Reshaping a minibinder against a gamma-glutamylcyclotransferase family protein

A tryptophan on a beta strand marks the site studied here, on a gamma-glutamylcyclotransferase family protein from Hyphomicrobiales. Its partner is a helical minibinder of 77 residues. Every structure and every effect on binding described here is computed, not measured.

Target sequence: MIAGGEGIVYFAYGSNMDTPRLRFRTSGCEVIGVATLVGHKLCFHKSSKDGSAKCDAFWTGSPTDLVVGVLYSIPVSQKLALDRAEGLSKGYEEATITVMTADAKAVDAVTYLASEGAIDESLKPYQWYKEFVENGAREHDLPEAYIQRYIVDVSAVPDPDESRDKTRRAEIAKAWPF

Starting binder: MKRYNSKKYREAQKKMAKKFKKLFKKAIKFLSSSSSSSSFSDFDFEDFDPFALRKVFKKFMKDDGFDIFISVLKSLQ

A model of the two together, with the target as the first chain:
Amino acid sequence: MIAGGEGIVYFAYGSNMDTPRLRFRTSGCEVIGVATLVGHKLCFHKSSKDGSAKCDAFWTGSPTDLVVGVLYSIPVSQKLALDRAEGLSKGYEEATITVMTADAKAVDAVTYLASEGAIDESLKPYQWYKEFVENGAREHDLPEAYIQRYIVDVSAVPDPDESRDKTRRAEIAKAWPF
Amino acid sequence: MKRYNSKKYREAQKKMAKKFKKLFKKAIKFLSSSSSSSSFSDFDFEDFDPFALRKVFKKFMKDDGFDIFISVLKSLQ
Repeated sequence: MIAGGEGIVYFAYGSNMDTPRLRFRTSGCEVIGVATLVGHKLCFHKSSKDGSAKCDAFWTGSPTDLVVGVLYSIPVSQKLALDRAEGLSKGYEEATITVMTADAKAVDAVTYLASEGAIDESLKPYQWYKEFVENGAREHDLPEAYIQRYIVDVSAVPDPDESRDKTRRAEIAKAWPF
Repeated sequence: MKRYNSKKYREAQKKMAKKFKKLFKKAIKFLSSSSSSSSFSDFDFEDFDPFALRKVFKKFMKDDGFDIFISVLKSLQ
């Protein structure tokens, strides 16, 4: 017996593809699999209060633009924690999108996309943030050509807050025990 | 007005996702039938001539999408 749709289907394309990071911020998430969001392009252009750029899956409307990401099942009880972790109403908006799964099925999911007013093309991601995105992408075996073009090749800068940088890098280095 | 809550966006994106799914399945079928391999899971992308597949998908496969599309296809093997 299922407890019904107790899982929210959530599409992660940024630092939340790092499953240990997502589980630290929400409890009980489970990986469903890799999925593709068509008509969108991965851009590091969403402004953050820490002075850096974060990921956005920017709608271009072009059928040749793709964002590759990870579908998670999130317990319904954890929706508010997910919203907080994603910065809902702090530059991100919740959206329902349709993605293609690895078995070529169309699935509806929740994701978080940058608000127009939060886009700032002059900012760069911090190196620790880009590492979370890359580690998550490699955790789930996202296509290497995608990782290179849309993550590795993106210019990133050191975080000027040395304490934050050390903390985030330590989080990246930890093995996920759960 | 929020861009991603509009009916226009949601219907356009959903329609595009379903067309992409059909295109993806068509590519798998093409690759399975046009090689000496008996199935897509055995398809050898190292010997593949991408021109053959580009003709099928040329309206979607301009300068910078094709290698990623191929990489996504490989991920299904």

In the starting model, the binder's N-terminal loop and helix 1 gather around target Trp59, and the helix continues past target Thr98 and Met100. Helix 3 meets target Leu66, Pro143 and the helix carrying Arg149. Each design is built on the current lead, initially this sequence, and compared with it.

A17F+K21M scores level with the current lead and is not kept. In helix 1, Phe17 extends the alanine's contact with target Thr98 to Val99, Met100 and Ala106, while Met21 settles against target Met100. Binder Met16 and Phe20 lose target Val38 and Thr36, respectively, which may offset the added hydrophobic contact.

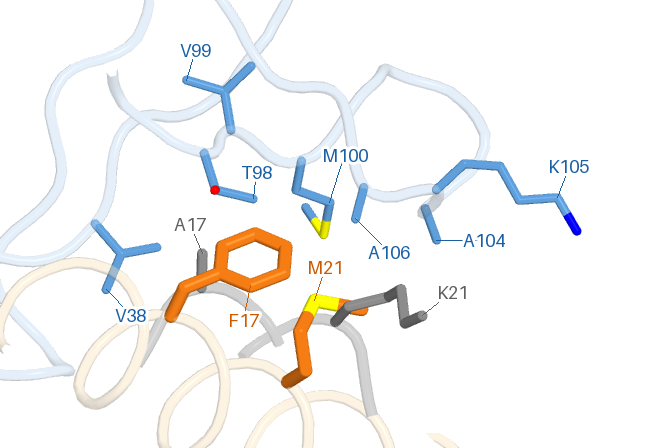
A17F+K21M near target Thr98, Val99, Met100 and Ala106, with old side chains gray, new ones orange and target residues blue. Dashes in these pictures mark polar contacts in a single prediction; the text goes by what most predictions agree on, which may be fewer bonds.

K25R also scores about even, leaving the lead unchanged. The helix 1 lysine only grazes target Ala104, whereas arginine donates a hydrogen bond to its backbone. Competition from water may make such a bond worth little.

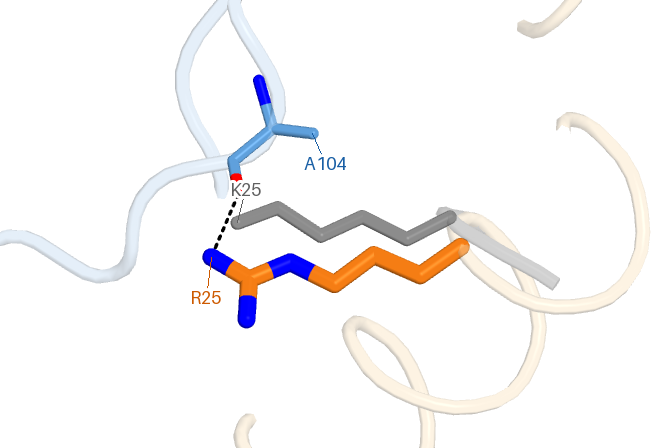
K25R beside target Ala104.

With K14R, the design scores on a par with the current lead and is set aside. This helix 1 position is peripheral: lysine brushes target Thr98 and Asp108, and arginine brushes only Thr98.

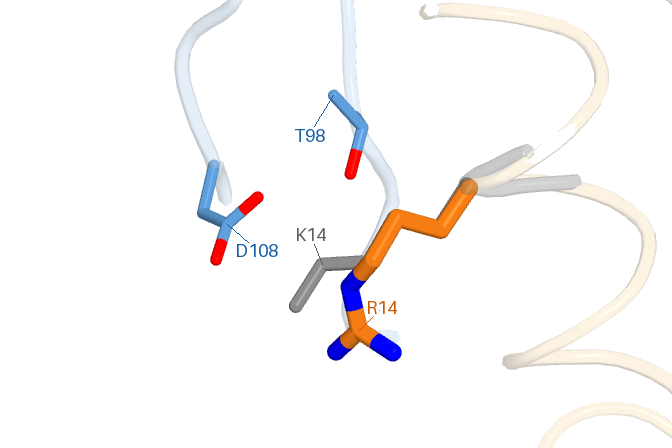
K14R near target Thr98 and Asp108.

A12G makes no appreciable difference, and alanine stays. Glycine removes the methyl group that helix 1 rests against target Trp59, suggesting that this small contact contributes little.

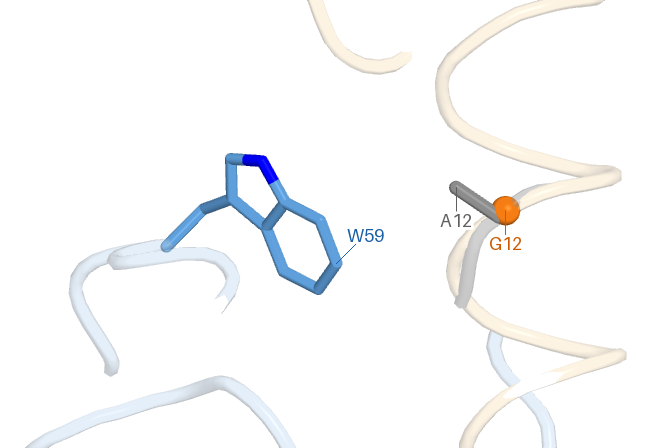
A12G beside target Trp59.

The swap K25L scores alongside the current lead and is dropped. Like lysine, leucine only skims target Ala104, so its hydrophobic side chain finds little to cover.

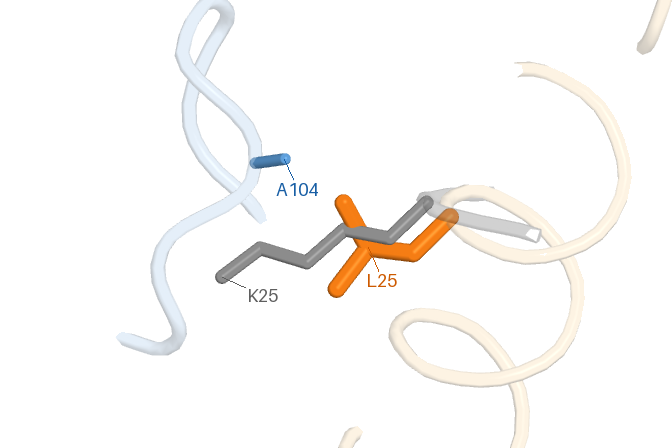
K25L beside target Ala104.

F20Y+K21M+I68V+V72I scores much the same as the current lead, which stands. Tyr20 keeps the phenylalanine's partners, target Thr36, Val38, Leu66 and Met100, and Met21 lies along target Met100 and Ala104 to Ala106. In helix 3, the shorter Val68 gives up target Ala145 and Tyr150, while the longer Ile72 reaches target Leu66 and Pro143. These gains and losses may cancel.

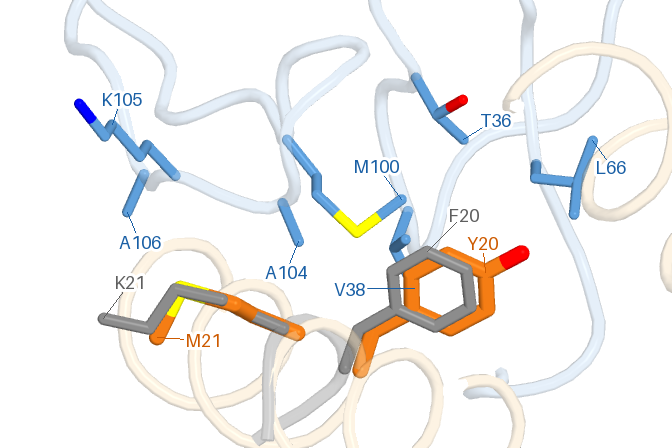
F20Y+K21M among target Thr36, Val38, Leu66, Met100 and Ala104 to Ala106.

R3Y+M16A scores above the current lead and replaces it. In the binder's loop, Arg3 lies against target Phe58, whereas Tyr3 both contacts target Trp59 and hydrogen bonds to it, as suits an aromatic ring bearing a hydroxyl. In helix 1, Ala16 largely surrenders the methionine's contacts with target Val38, Trp59 and Gly61 to Pro63. Further along, binder Lys19 gains target Pro63, and binder Phe24 gains target Asp103 and Ala104. The smaller residue may let the helix settle differently, but neither swap is tested alone.

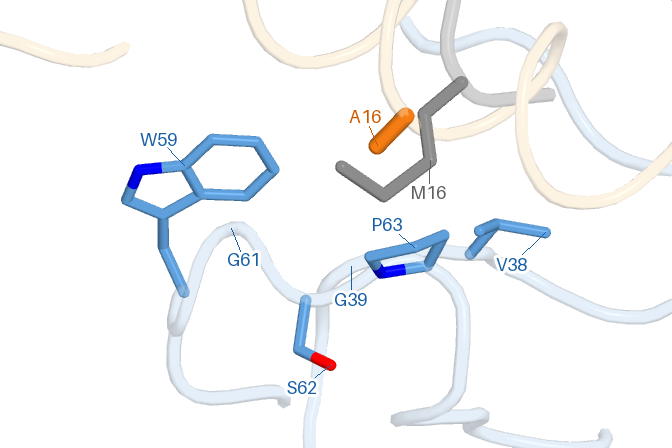
M16A near target Val38, Trp59 and Gly61 to Pro63.

A12M+F24W scores below the new lead and is discarded. Met12 touches target Trp59 just as alanine does, finding no further partner, and Trp24 keeps target Ala104 but loses Asp103. The added bulk may fit poorly at either helix 1 position.

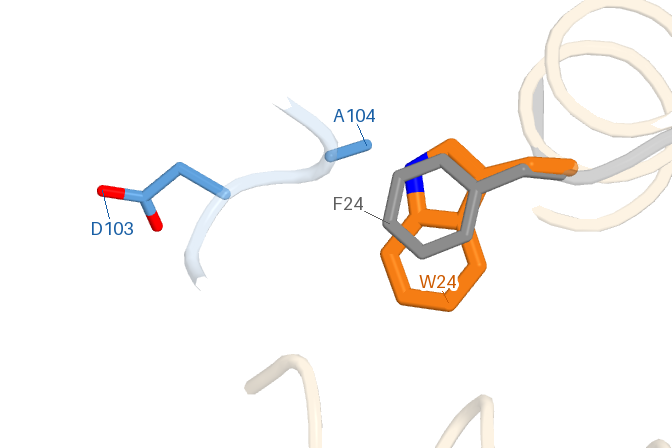
F24W beside target Asp103 and Ala104.

The design A12L+Q13N+A16M+V72I scores below the current lead and goes no further. Leu12 stays on target Trp59. Asn13, a methylene shorter than glutamine, keeps the hydrogen bond to the backbone of target Thr98 but loses the one to Val38. Met16 recovers its old contacts while those recently gained by binder Lys19 and Phe24 disappear, and Ile72 loosens from target Thr36, Leu66 and Val68. Shorter reach at position 13 and restored bulk at 16 are both plausible causes.

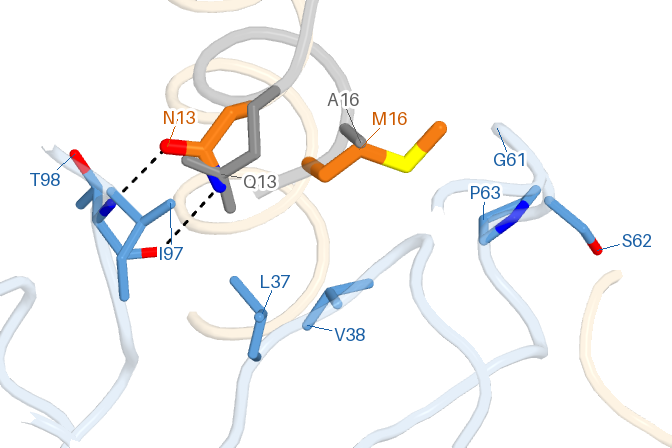
Q13N+A16M near target Val38, Pro63, Ile97 and Thr98.

Y3H+A12Y+A17G+F69L scores below the current lead, so none of it is retained. His3 loses the tyrosine's hold on target Trp59, while Tyr12 lies against that ring and hydrogen bonds to the backbone of target Val38 and Gly39. Gly17 has no lasting contact, and Leu69 abandons target Thr64 and Leu66. The whole binder shifts, and its Gln13 loses the bond to target Val38, making any single cause hard to identify.

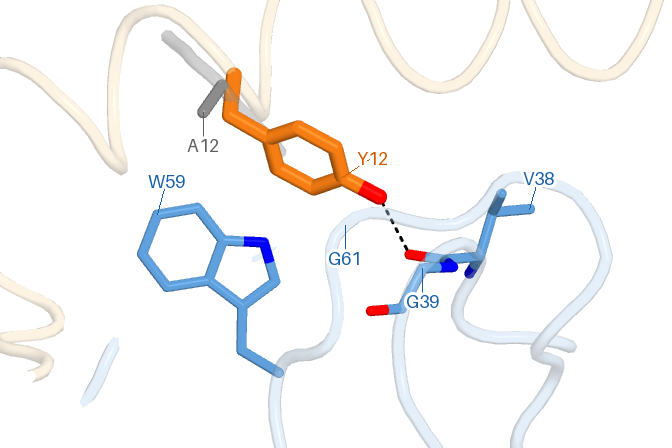
A12Y among target Val38, Gly39, Trp59 and Gly61.

G65Q scores above the current lead and is carried forward. In helix 3, glycine offers only a faint contact with target Arg149, whereas glutamine hydrogen bonds to target Thr64 and Asp65. The swap is made alone, so the gain belongs to it, probably because an amide that both donates and accepts hydrogen bonds suits this polar patch. Glutamine also favors a helix more than glycine does.

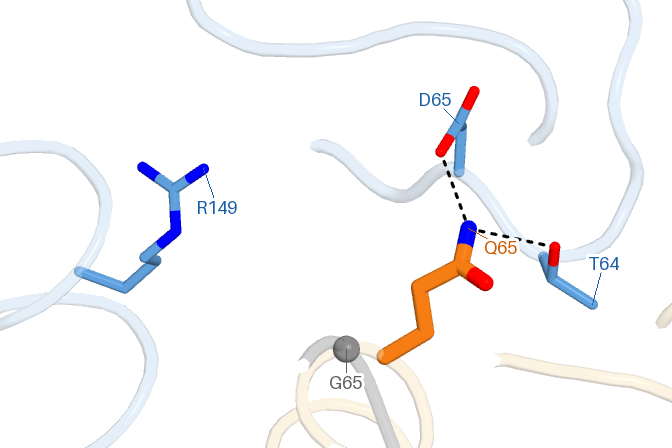
G65Q near target Thr64, Asp65 and Arg149.

Y3W+Y9T+K14Y+F24R scores far below the current lead and is rejected. Trp3 still meets target Trp59, but without the hydrogen bond. Thr9 loses everything the tyrosine supplies: a hydrogen bond to target His40 and packing against His40, Trp59 and Ile97. Neither Tyr14 nor Arg24 holds a stable contact, so position 24 gives up target Ala104. Removing the ring at position 9 looks especially costly, although the swaps cannot be separated.

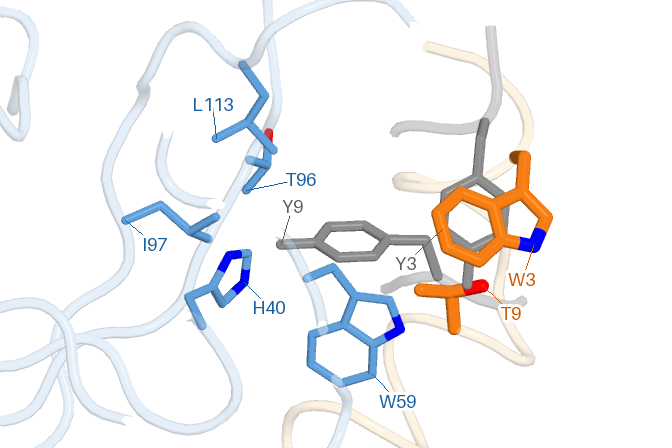
Y9T+Y3W around target His40, Trp59 and Ile97.

With R10K+K21M, the design scores below the current lead and is not adopted. Binder Arg10 lies across target Thr96 and Ile97, hydrogen bonds to Thr98 and forms a salt bridge with Asp108. Lysine keeps the charge but merely grazes Thr96, suggesting that this network needs the branched guanidinium group. Met21 also slackens the contacts with target Met100 and Ala104, and may share the cost.

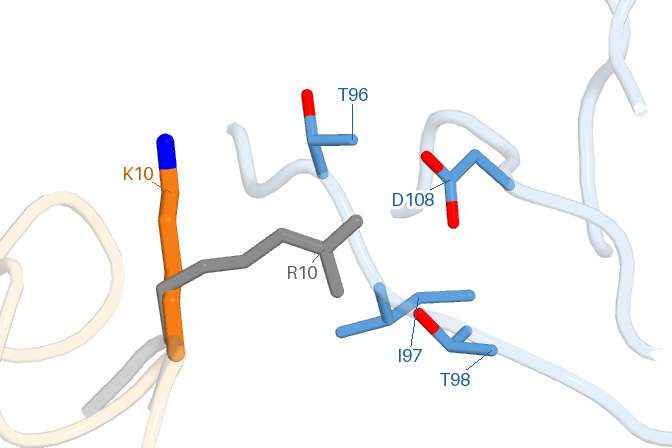
R10K near target Thr96, Ile97, Thr98 and Asp108.

V72L scores level with the current lead, which keeps its valine. That helix 3 residue sits against target Thr36 and Leu66, while leucine touches them only lightly, apparently a tolerable loss.

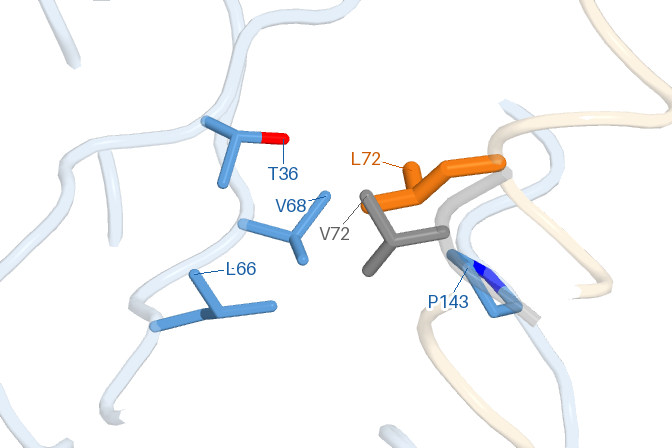
V72L among target Thr36, Leu66, Val68 and Pro143.

A17F+V72L+L73I+S75M scores above the current lead and takes its place. Where alanine hardly reaches the target, Phe17 spreads over its Val38, Thr98, Val99, Met100 and Ala106, a largely nonpolar surface suited to a ring. In helix 3, Leu72 retains target Thr36, Ile73 stays out of contact, and Met75 trades the serine's contact with target Pro143 for Val34. Added hydrophobic packing is a reasonable explanation. However, A17F brought no gain alongside K21M on the starting sequence, nor did V72L alone, so the benefit may depend on context or on the other swaps.

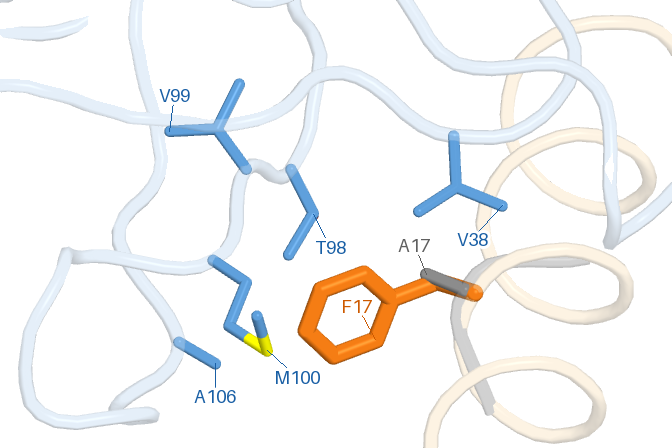
A17F near target Val38, Thr98, Val99, Met100 and Ala106.

A16W+D64L+S71M+L76F scores far below the current lead and is not kept. The binder cannot be placed reliably, so no new contacts explain the result. In the lead, binder Asp64 forms a salt bridge with target Arg149, which leucine cannot make. Larger residues at binder positions 16, 71 and 76 might also crowd the target near Trp59, Pro143 and Asp103, respectively.

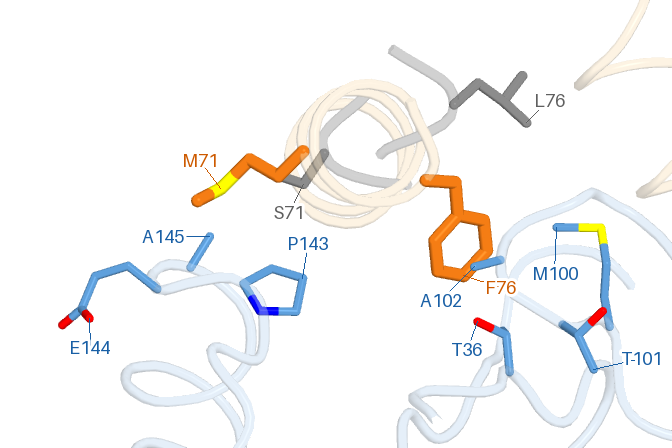
L76F+S71M with target Thr36, Met100 to Ala102 and Pro143 to Ala145.

The best design overall therefore carries R3Y+M16A+A17F+G65Q+V72L+L73I+S75M. It scores far above the starting binder, and its interface is predicted with confidence.

Final binder: MKYYNSKKYREAQKKAFKKFKKLFKKAIKFLSSSSSSSSFSDFDFEDFDPFALRKVFKKFMKDDQFDIFISLIKMLQ

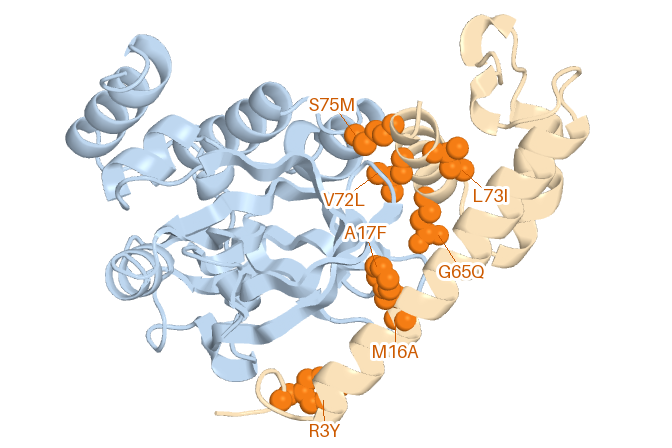
The final complex, with the target pale blue, the binder pale orange and side chains that differ from the start as orange spheres.

Taken together, the predictions favor a binder that surrounds target Trp59 with aromatic side chains, including hydrogen-bonding tyrosines at binder positions 3 and 9. They favor long polar residues where the target offers partners: Arg10 for target Thr98 and Asp108, Gln13 for the backbone of target Val38 and Thr98, and, most directly supported, Gln65 for target Thr64 and Asp65. Binder Asp64 complements target Arg149. Hydrophobic cover comes from binder Phe17, Phe20 and Phe24 around target Met100, and from Ile68, Leu72 and Met75 in helix 3. On the less certain evidence of combined swaps, the predictions favor keeping binder positions 12 and 16 small, and avoiding shorter side chains at 9, 10 and 13, replacement of Tyr3 or Phe24, and loss of the acid at 64.